Side-chain recognition between a minibinder and a Devosia protease

Target, an ATP-dependent zinc protease from an unclassified Devosia, or possibly one domain of it: MSKASRPMTIIGWREWVSLPQLGLERITAKIDTGARTSALHASNVAVIRHLDEAFVEFVVPGAGHERLCTAPLLDTRAIKNTGGKTEVRFIIQTQMLIAGRGWPIELSLADRGAMSFDLILGRTAIRRRNLLINPGRSFLTGDAQVPHGHEKAS

Starting minibinder, 89 residues: MLTEDEKILKDYLKKNKKPLVYQFLYYLYLMEEYGYGYDEEYFKEQAEAYGIGEEHAEAVRRILRRKPKKERPKNNREFLDFLEEIYNR

Modelled complex:
Amino acid sequence: MSKASRPMTIIGWREWVSLPQLGLERITAKIDTGARTSALHASNVAVIRHLDEAFVEFVVPGAGHERLCTAPLLDTRAIKNTGGKTEVRFIIQTQMLIAGRGWPIELSLADRGAMSFDLILGRTAIRRRNLLINPGRSFLTGDAQVPHGHEKAS
Amino acid sequence: MLTEDEKILKDYLKKNKKPLVYQFLYYLYLMEEYGYGYDEEYFKEQAEAYGIGEEHAEAVRRILRRKPKKERPKNNREFLDFLEEIYNR
């Protein structure tokens, strides 16, 4: 019978990842197969324009030094909250590096003040990438997400 | 005045006004300047889909390497400012 041509890479239920276009060189991600869409904790979210196209600017608190991030706005989604009021959720796309590989992912931006993790990776970010999740292990891919051209603060 | 590389980049930007194209150019810049990794098969597919050839990546690289390192884009916003300057020049 047909077999996958690329061997599966085993990752833990949490991993260090890099989001280079956001300047987030090393951030802990929770792998959440119960979620379809990934989420990034962000505050001060505002729509801006570059070259007449929509971008989102935002801050990711708690990533060491606060960082002003900019990314293309892919979508806005109106979702009713428990009070019956509509809340706008912004969707961005950015490049992710994990396990020595990289590809674009979609992220919803949410002010998740009480989150355990600033980054949650849902199914759309990890499916079809030859990844298997070991729910009993963490950080199996190591720290080698930061390129040689970037100097670590230390 | 526009150099040849600036003309190549400006012409490309005028024909391809899409945020994801600008962000792919930024990722090419990050790869060249800082050695970020990528999924090679995915990368080739995206470059082809966006009509980005080596000439566009080389133009960005050559333009920015003429600047002192401290003046080169350090983040995406500064890179977008750079593209906008070229576009409007």

The site spans a helical patch on the target (P20 and Q21), a strand surface (including H50, L51, F55, E57, P72, L74, Q93, Q95 and L97) and loops around R101 and P147. The binder lays helix 2 across the middle, sets helix 5 against the side bearing H50 and F55, and reaches R101 with a loop. All structures and effects described here are predictions; none comes from measurement. Each mutant is built on and compared with the baseline, the best design up to that point. Substitutions are always in the binder.

1. With Y26R+D39N+E84G, predicted binding is greatly reduced, and no reliable pose emerges. In the baseline, binder Y26 rests on target Q21, D39 forms a salt bridge with target R101, and E84 lies against target L51. The mutant removes a ring and a negative charge from the first two contacts and puts glycine, which tends to destabilize helices, into helix 5. Any of these could contribute.

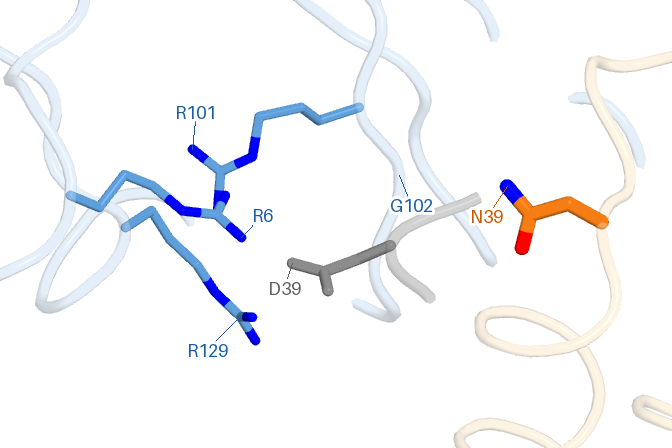
D39N laid onto the baseline pose near target R101 and G102, with the old side chain gray, the new one orange and target residues blue. Dashes in these pictures mark polar contacts in a single prediction; the text counts only contacts that most of the models share.

2. Y22F+Y38H+R77P+L80I also leaves predicted binding greatly reduced, with no dependable model of the complex. Binder Y22 and L80 normally flank target F55, Y38 grazes target G102, and R77 pairs with target E57. Proline cancels that pairing and probably distorts helix 5, making it a plausible cause, though it is not tested alone.

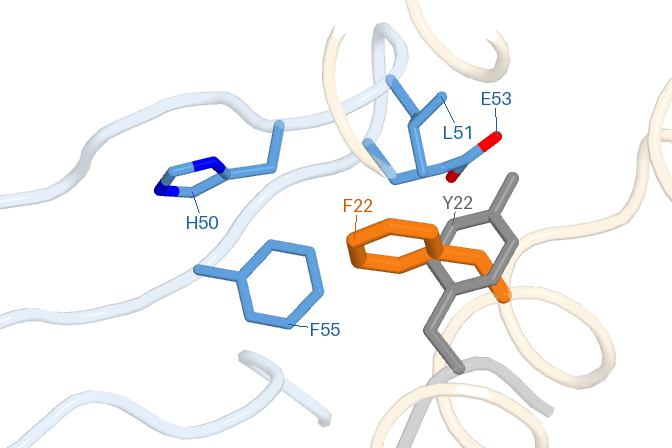
Y22F laid onto the baseline pose beside target L51, E53 and F55.

3. For K17R+Y34W+R77E, predicted binding is sharply reduced and the binder cannot be placed with confidence. Binder K17 has only a marginal contact with target E53, while Y34 leans on target H150. R77E would set one carboxylate opposite another at target E57, so repulsion is a reasonable inference, although the bulkier tryptophan may also matter.

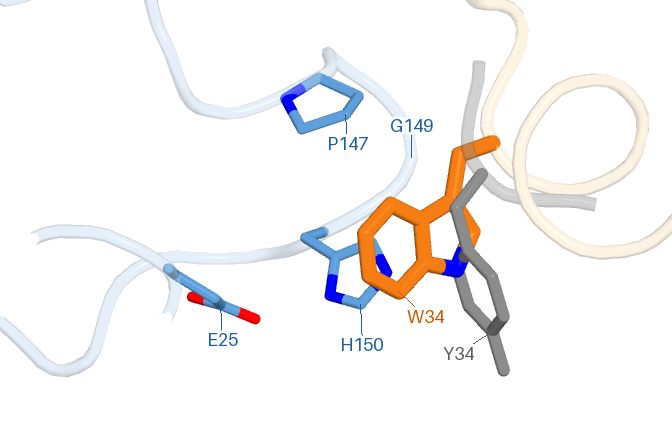
Y34W laid onto the baseline pose near target P147 and H150.

4. L20I alone gives reduced predicted binding. Leucine at this helix 2 position covers target P72, L74 and Q93, whereas isoleucine retains only Q93. The two are equal in size, but isoleucine branches closer to the backbone. Shape therefore seems to matter here, with the new side chain failing to reach the nonpolar patch at P72.

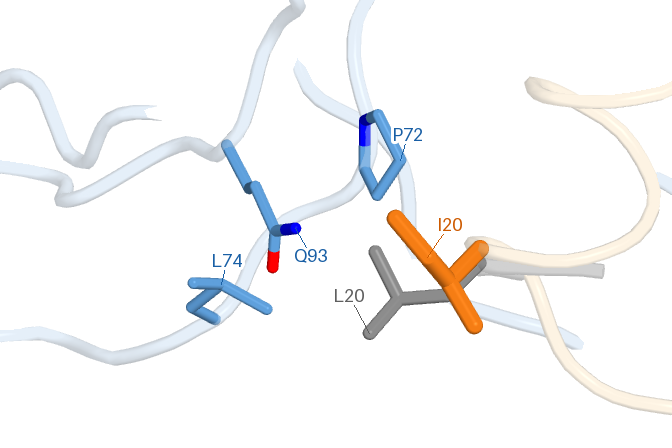
L20I with target P72, L74 and Q93.

5. Under Y27V+Y34V+Y42M+E84I, predicted binding is heavily reduced, and no credible pose remains. Binder Y27 spans target P20, Q21 and Q95, a distance valine is unlikely to cover. The contacts of Y34 with target H150 and of E84 with target L51 are also at stake; Y42 has no regular partner. Three new β-branched residues may also weaken the binder's helices.

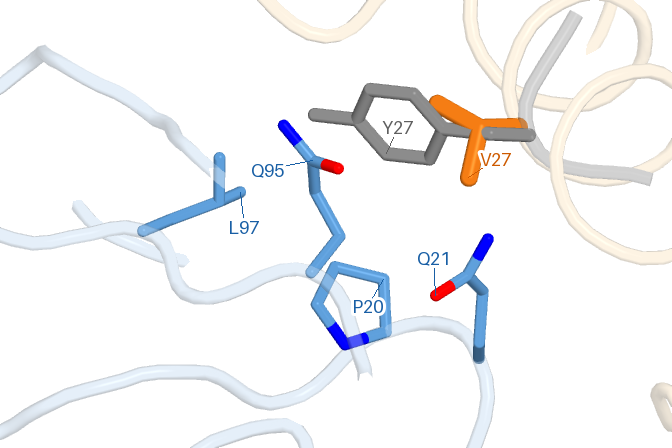
Y27V laid onto the baseline pose among target P20, Q21, Q95 and L97.

6. Y34M+G35A+E84M+Y87F shows greatly reduced predicted binding. Binder M34 leaves target H150 and just brushes L97, while A35 forms a backbone-to-backbone hydrogen bond with H150. M84 and F87 still meet target L51, and M84 adds H50. However, the pose shifts, and binder Q23, Y27 and R77 lose their packing on target F55, P20 and E57, respectively. The new contacts apparently do not make up for this displacement.

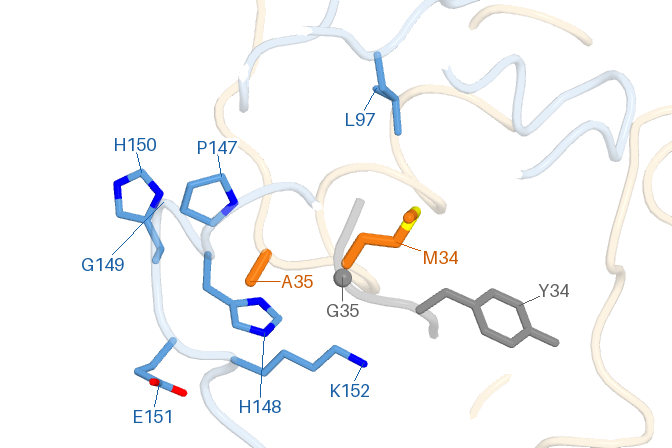
Y34M+G35A near target L97, P147 and H150.

7. Predicted binding is improved by K18N. Neither lysine nor asparagine makes a lasting contact with the target from this loop position just before helix 2, so the contacts do not explain the gain. An effect on the loop's shape or the binder's charge is conceivable. The mutant becomes the baseline.

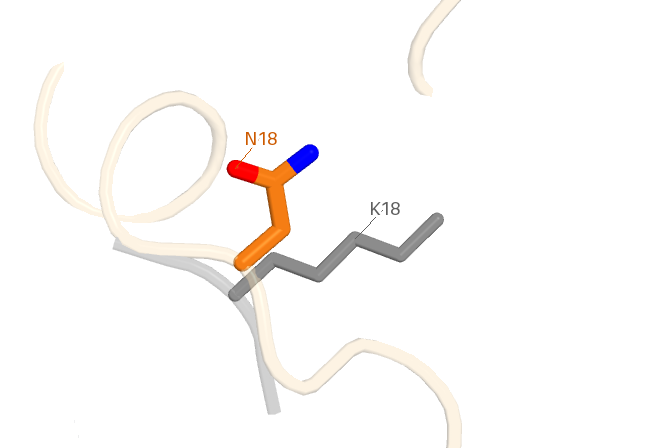
K18N, with no target residue near enough to be drawn.

8. With P19F+Q23E+E33D, predicted binding is greatly reduced and no trustworthy pose is found. Binder P19 fits against target E53, F55 and P72, where phenylalanine may be too large. Q23E puts a charge beside the nonpolar F55 and P72, which could also be costly. Binder E33 has no consistent partner on the target.

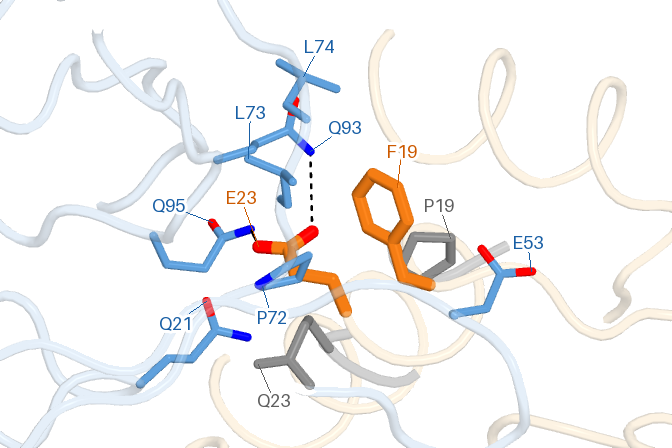
P19F+Q23E near target Q21, E53 and P72.

9. K15N+Q23S+Y27F+Y42N yields improved predicted binding. Binder S23 gives up target F55 but keeps P72, and adds a side-chain hydrogen bond to target Q21 alongside the existing backbone one. F27, lacking a hydroxyl, trades target P20 for the hydrophobic L97 while retaining Q21 and Q95. N42 bonds to the backbone of target G102, where tyrosine in this baseline rests on R129; position 15 stays out of contact. Elsewhere, binder F24 and Q46 engage target Q95 and E84 bonds to target H50, although the salt bridge from D39 to target R101 is lost. A closer polar fit plausibly helps, but no substitution can be credited separately. All four are carried forward.

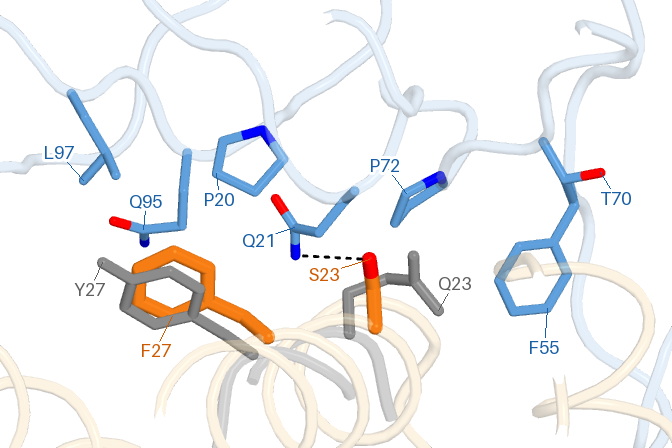
Y27F+Q23S with target Q21, P72, Q95 and L97.

10. R77K leaves predicted binding essentially unchanged. In this baseline, the arginine packs against target I48 and H50, hydrogen bonds to H50 and forms a salt bridge with E57. Lysine only skims H50, E57 and T70. The arginine's specific contacts thus seem dispensable, at least while the positive charge remains. The baseline is kept.

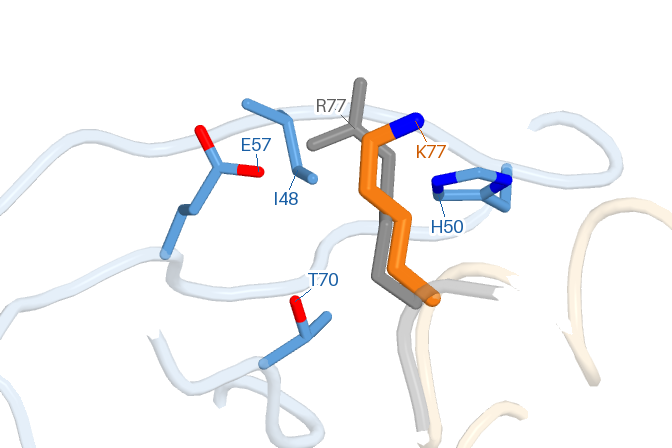
R77K with target I48, H50, E57 and T70.

11. Predicted binding is about the same for F24V+E32Q+R65K+N76M, which is not adopted. Binder V24 only grazes target Q95, on which phenylalanine packs, and Q32 loses a backbone hydrogen bond to target K152. M76 exchanges a hydrogen bond to the backbone of target T70 for packing on T70 and Q21. Position 65 remains out of contact, and binder E84 loses its bond to target H50. These changes may be individually minor or may cancel.

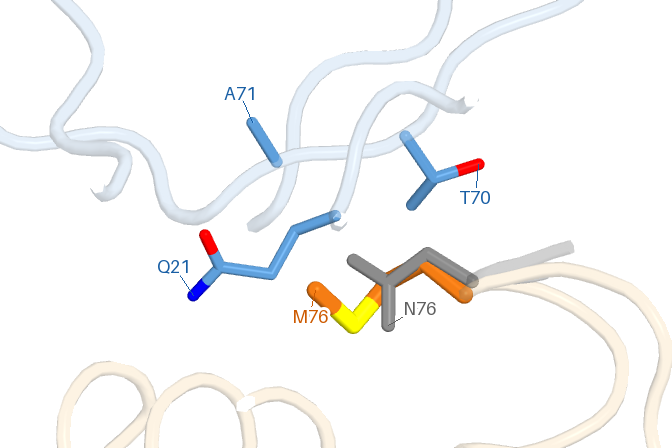
N76M beside target Q21 and T70.

12. For P19K+F24V+R77K, predicted binding is reduced. Binder K19 keeps proline's partners, target E53, F55 and P72, and adds a hydrogen bond to the backbone of L73, while V24 and K77 make only faint contacts. Since the latter two appear in mutants with unchanged predicted binding, suspicion falls on P19K or on the combined losses. Proline's rigidity at the start of helix 2 may be worth more than an extra bond.

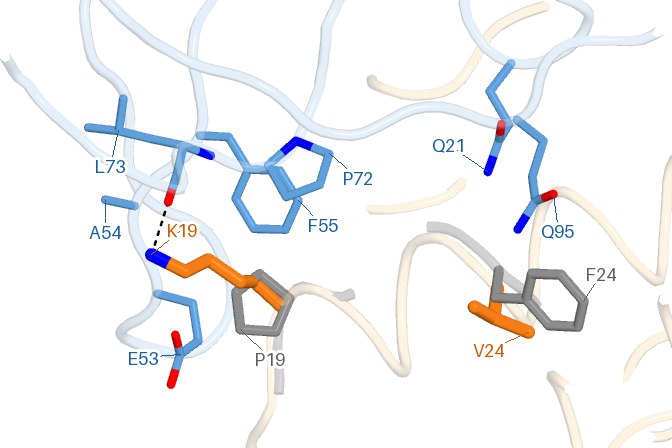
P19K+F24V near target Q21, F55, P72, L73 and Q95.

13. F27L+L30R+Y36H results in reduced predicted binding. Binder L27 reaches target P20, Q21 and Q95 but not L97, and F24 also loses target Q95. R30 swaps packing on target P20 for a salt bridge with E25, while H36 preserves tyrosine's contact with target P147. The new ion pair probably cannot offset the thinner packing along helix 2.

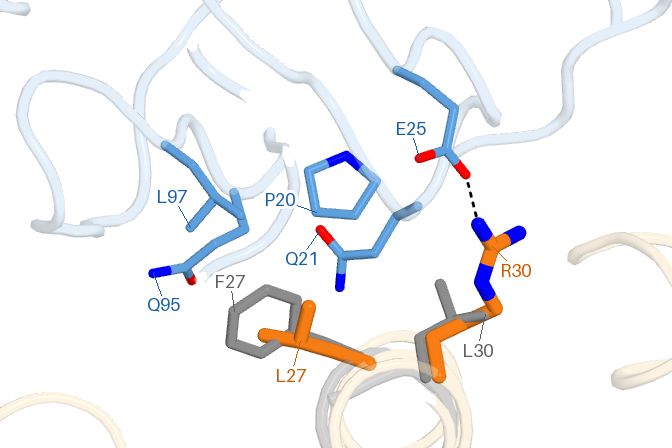
F27L+L30R with target P20, Q21, E25, Q95 and L97.

14. With Y22L+S23F+F27N+Q46D, predicted binding is strongly reduced. Binder L22 loses tyrosine's contacts with target L51, E53 and F55. F23 reaches target F55 but cannot make serine's side-chain bond to Q21. N27 bonds to target Q95 while abandoning Q21 and L97, and D46 loses glutamine's bond to Q95. The pose shifts, perhaps because a large residue now occupies position 23 and a small one position 27.

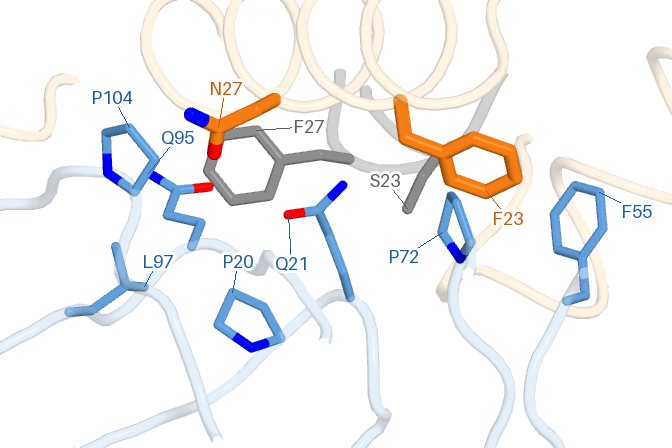
F27N+S23F among target Q21, F55, P72, Q95 and L97.

15. S23Q+Y34N+N76P likewise has greatly reduced predicted binding. Binder Q23 bonds to the backbone of target Q93 in place of serine's side-chain bond to Q21. N34 loses tyrosine's hydrogen bond to target E25 and its packing on V146 and P147. P76 touches target T70 without asparagine's hydrogen bond. The longer residue at 23 and the proline in helix 5 are both plausible causes.

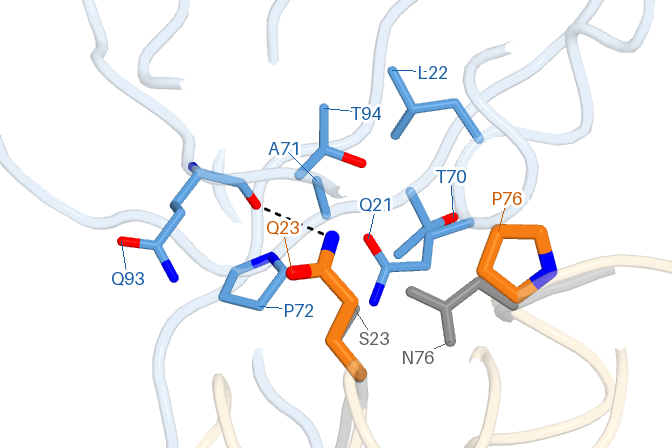
S23Q+N76P near target Q21, T70, P72 and Q93.

16. Y22L+Y34T+N76S gives improved predicted binding. Binder L22 keeps only target F55 of tyrosine's three partners, T34 has no stable contact, and S76 rests on target T70 without the former hydrogen bond. Binder K17 newly packs on target L51. The contacts, mostly losses, do not account for the gain. They do suggest that neither tyrosine is essential, and that Y22L alone does not explain mutant 14. This mutant becomes the baseline.

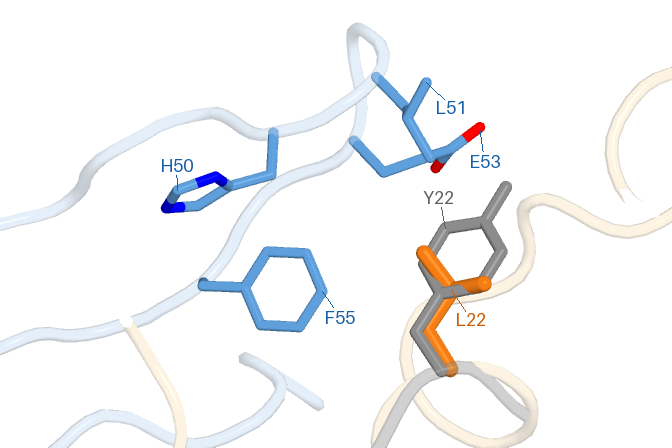
Y22L beside target L51, E53 and F55.

17. Predicted binding is reduced with K17R+L20Q+F24M+F27Y. Binder R17 maintains the contact with target L51, but Q20 has only a loose hold on target P72, L74 and Q93, and M24 slackens on Q95. Y27 moves from target L97 back to P20. Binder Y38 and F43 also lose target G100 and G102. More polar side chains at 20 and 27 probably suit their hydrophobic partners less well.

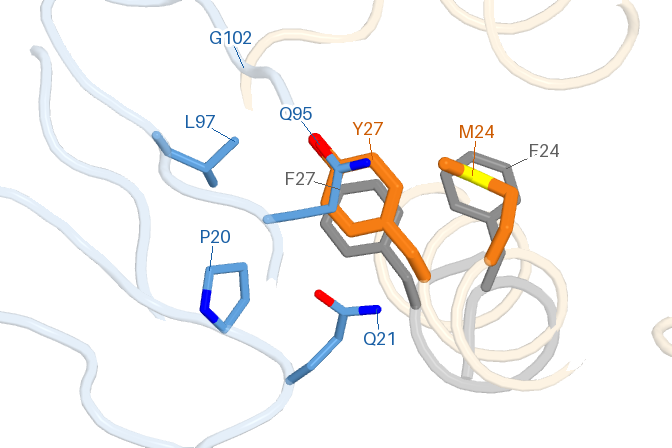
F27Y+F24M with target P20, Q21, Q95 and L97.

18. L20P+L30E+N42Q+S76M leaves predicted binding roughly unchanged, and the baseline stands. Binder P20 drops target L74 but, unlike the isoleucine of mutant 4, holds P72, which may be the more important partner. E30 still packs on target P20, Q42 keeps the bond to the backbone of target G102 and adds R101, and M76 adds target Q21 to T70. The extra contacts bring no net gain.

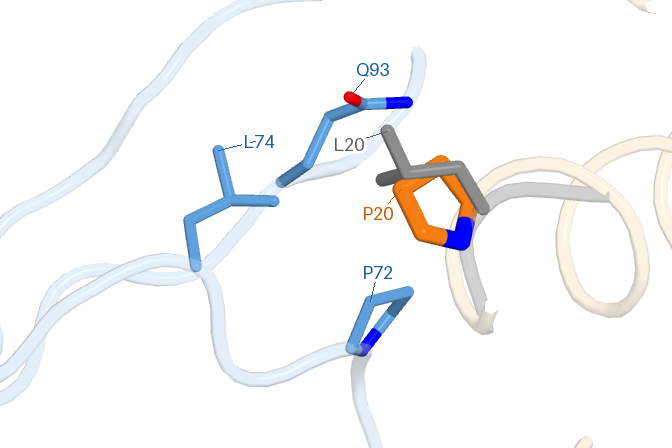
L20P with target P72, L74 and Q93.

The best design overall is mutant 16, which carries K15N+K18N+Y22L+Q23S+Y27F+Y34T+Y42N+N76S. Its predicted binding is greatly improved over the start, and its interface is modelled with confidence.

Final sequence: MLTEDEKILKDYLKNNKNPLVLSFLYFLYLMEETGYGYDEENFKEQAEAYGIGEEHAEAVRRILRRKPKKERPKNSREFLDFLEEIYNR

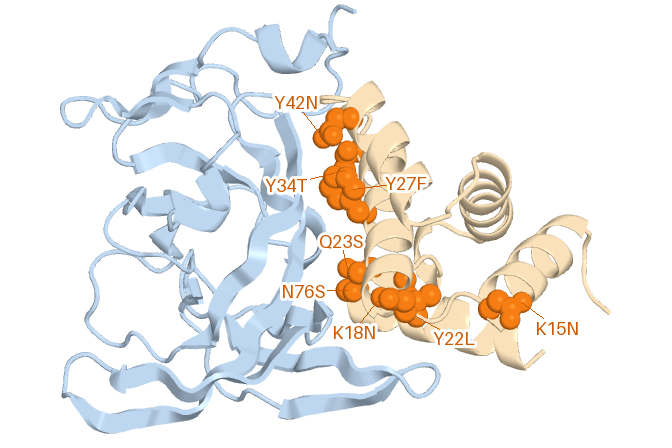
The final complex, with the target pale blue, the binder pale orange and side chains that differ from the start as orange spheres.

The predictions favor a binder whose helix 2 fits closely over target Q21, F55, P72, Q95 and L97. They prefer proline at binder position 19, a nonpolar residue that reaches target P72 at 20, a small hydrogen-bonding serine at 23 for target Q21, and phenylalanine at 27 for target Q95 and L97. In helix 3, amides at 42 and 46 supply hydrogen bonds to target G102 and Q95. In helix 5, the favored arrangement has arginine or lysine at 77 near target E57, leucine at 80 on target F55, and glutamate at 84 by target H50. Positions 22 and 34 need no aromatic ring, and 76 accepts serine or methionine.

The predictions argue against isoleucine at 20, bulk at 19 or 23, small side chains at 27, an acid at 77 and proline or glycine in helix 5. Apart from L20I, these cautions rest on combined substitutions and are correspondingly less certain. Additional contacts do not by themselves improve predicted binding, and a substitution that makes none, such as K18N, can still help.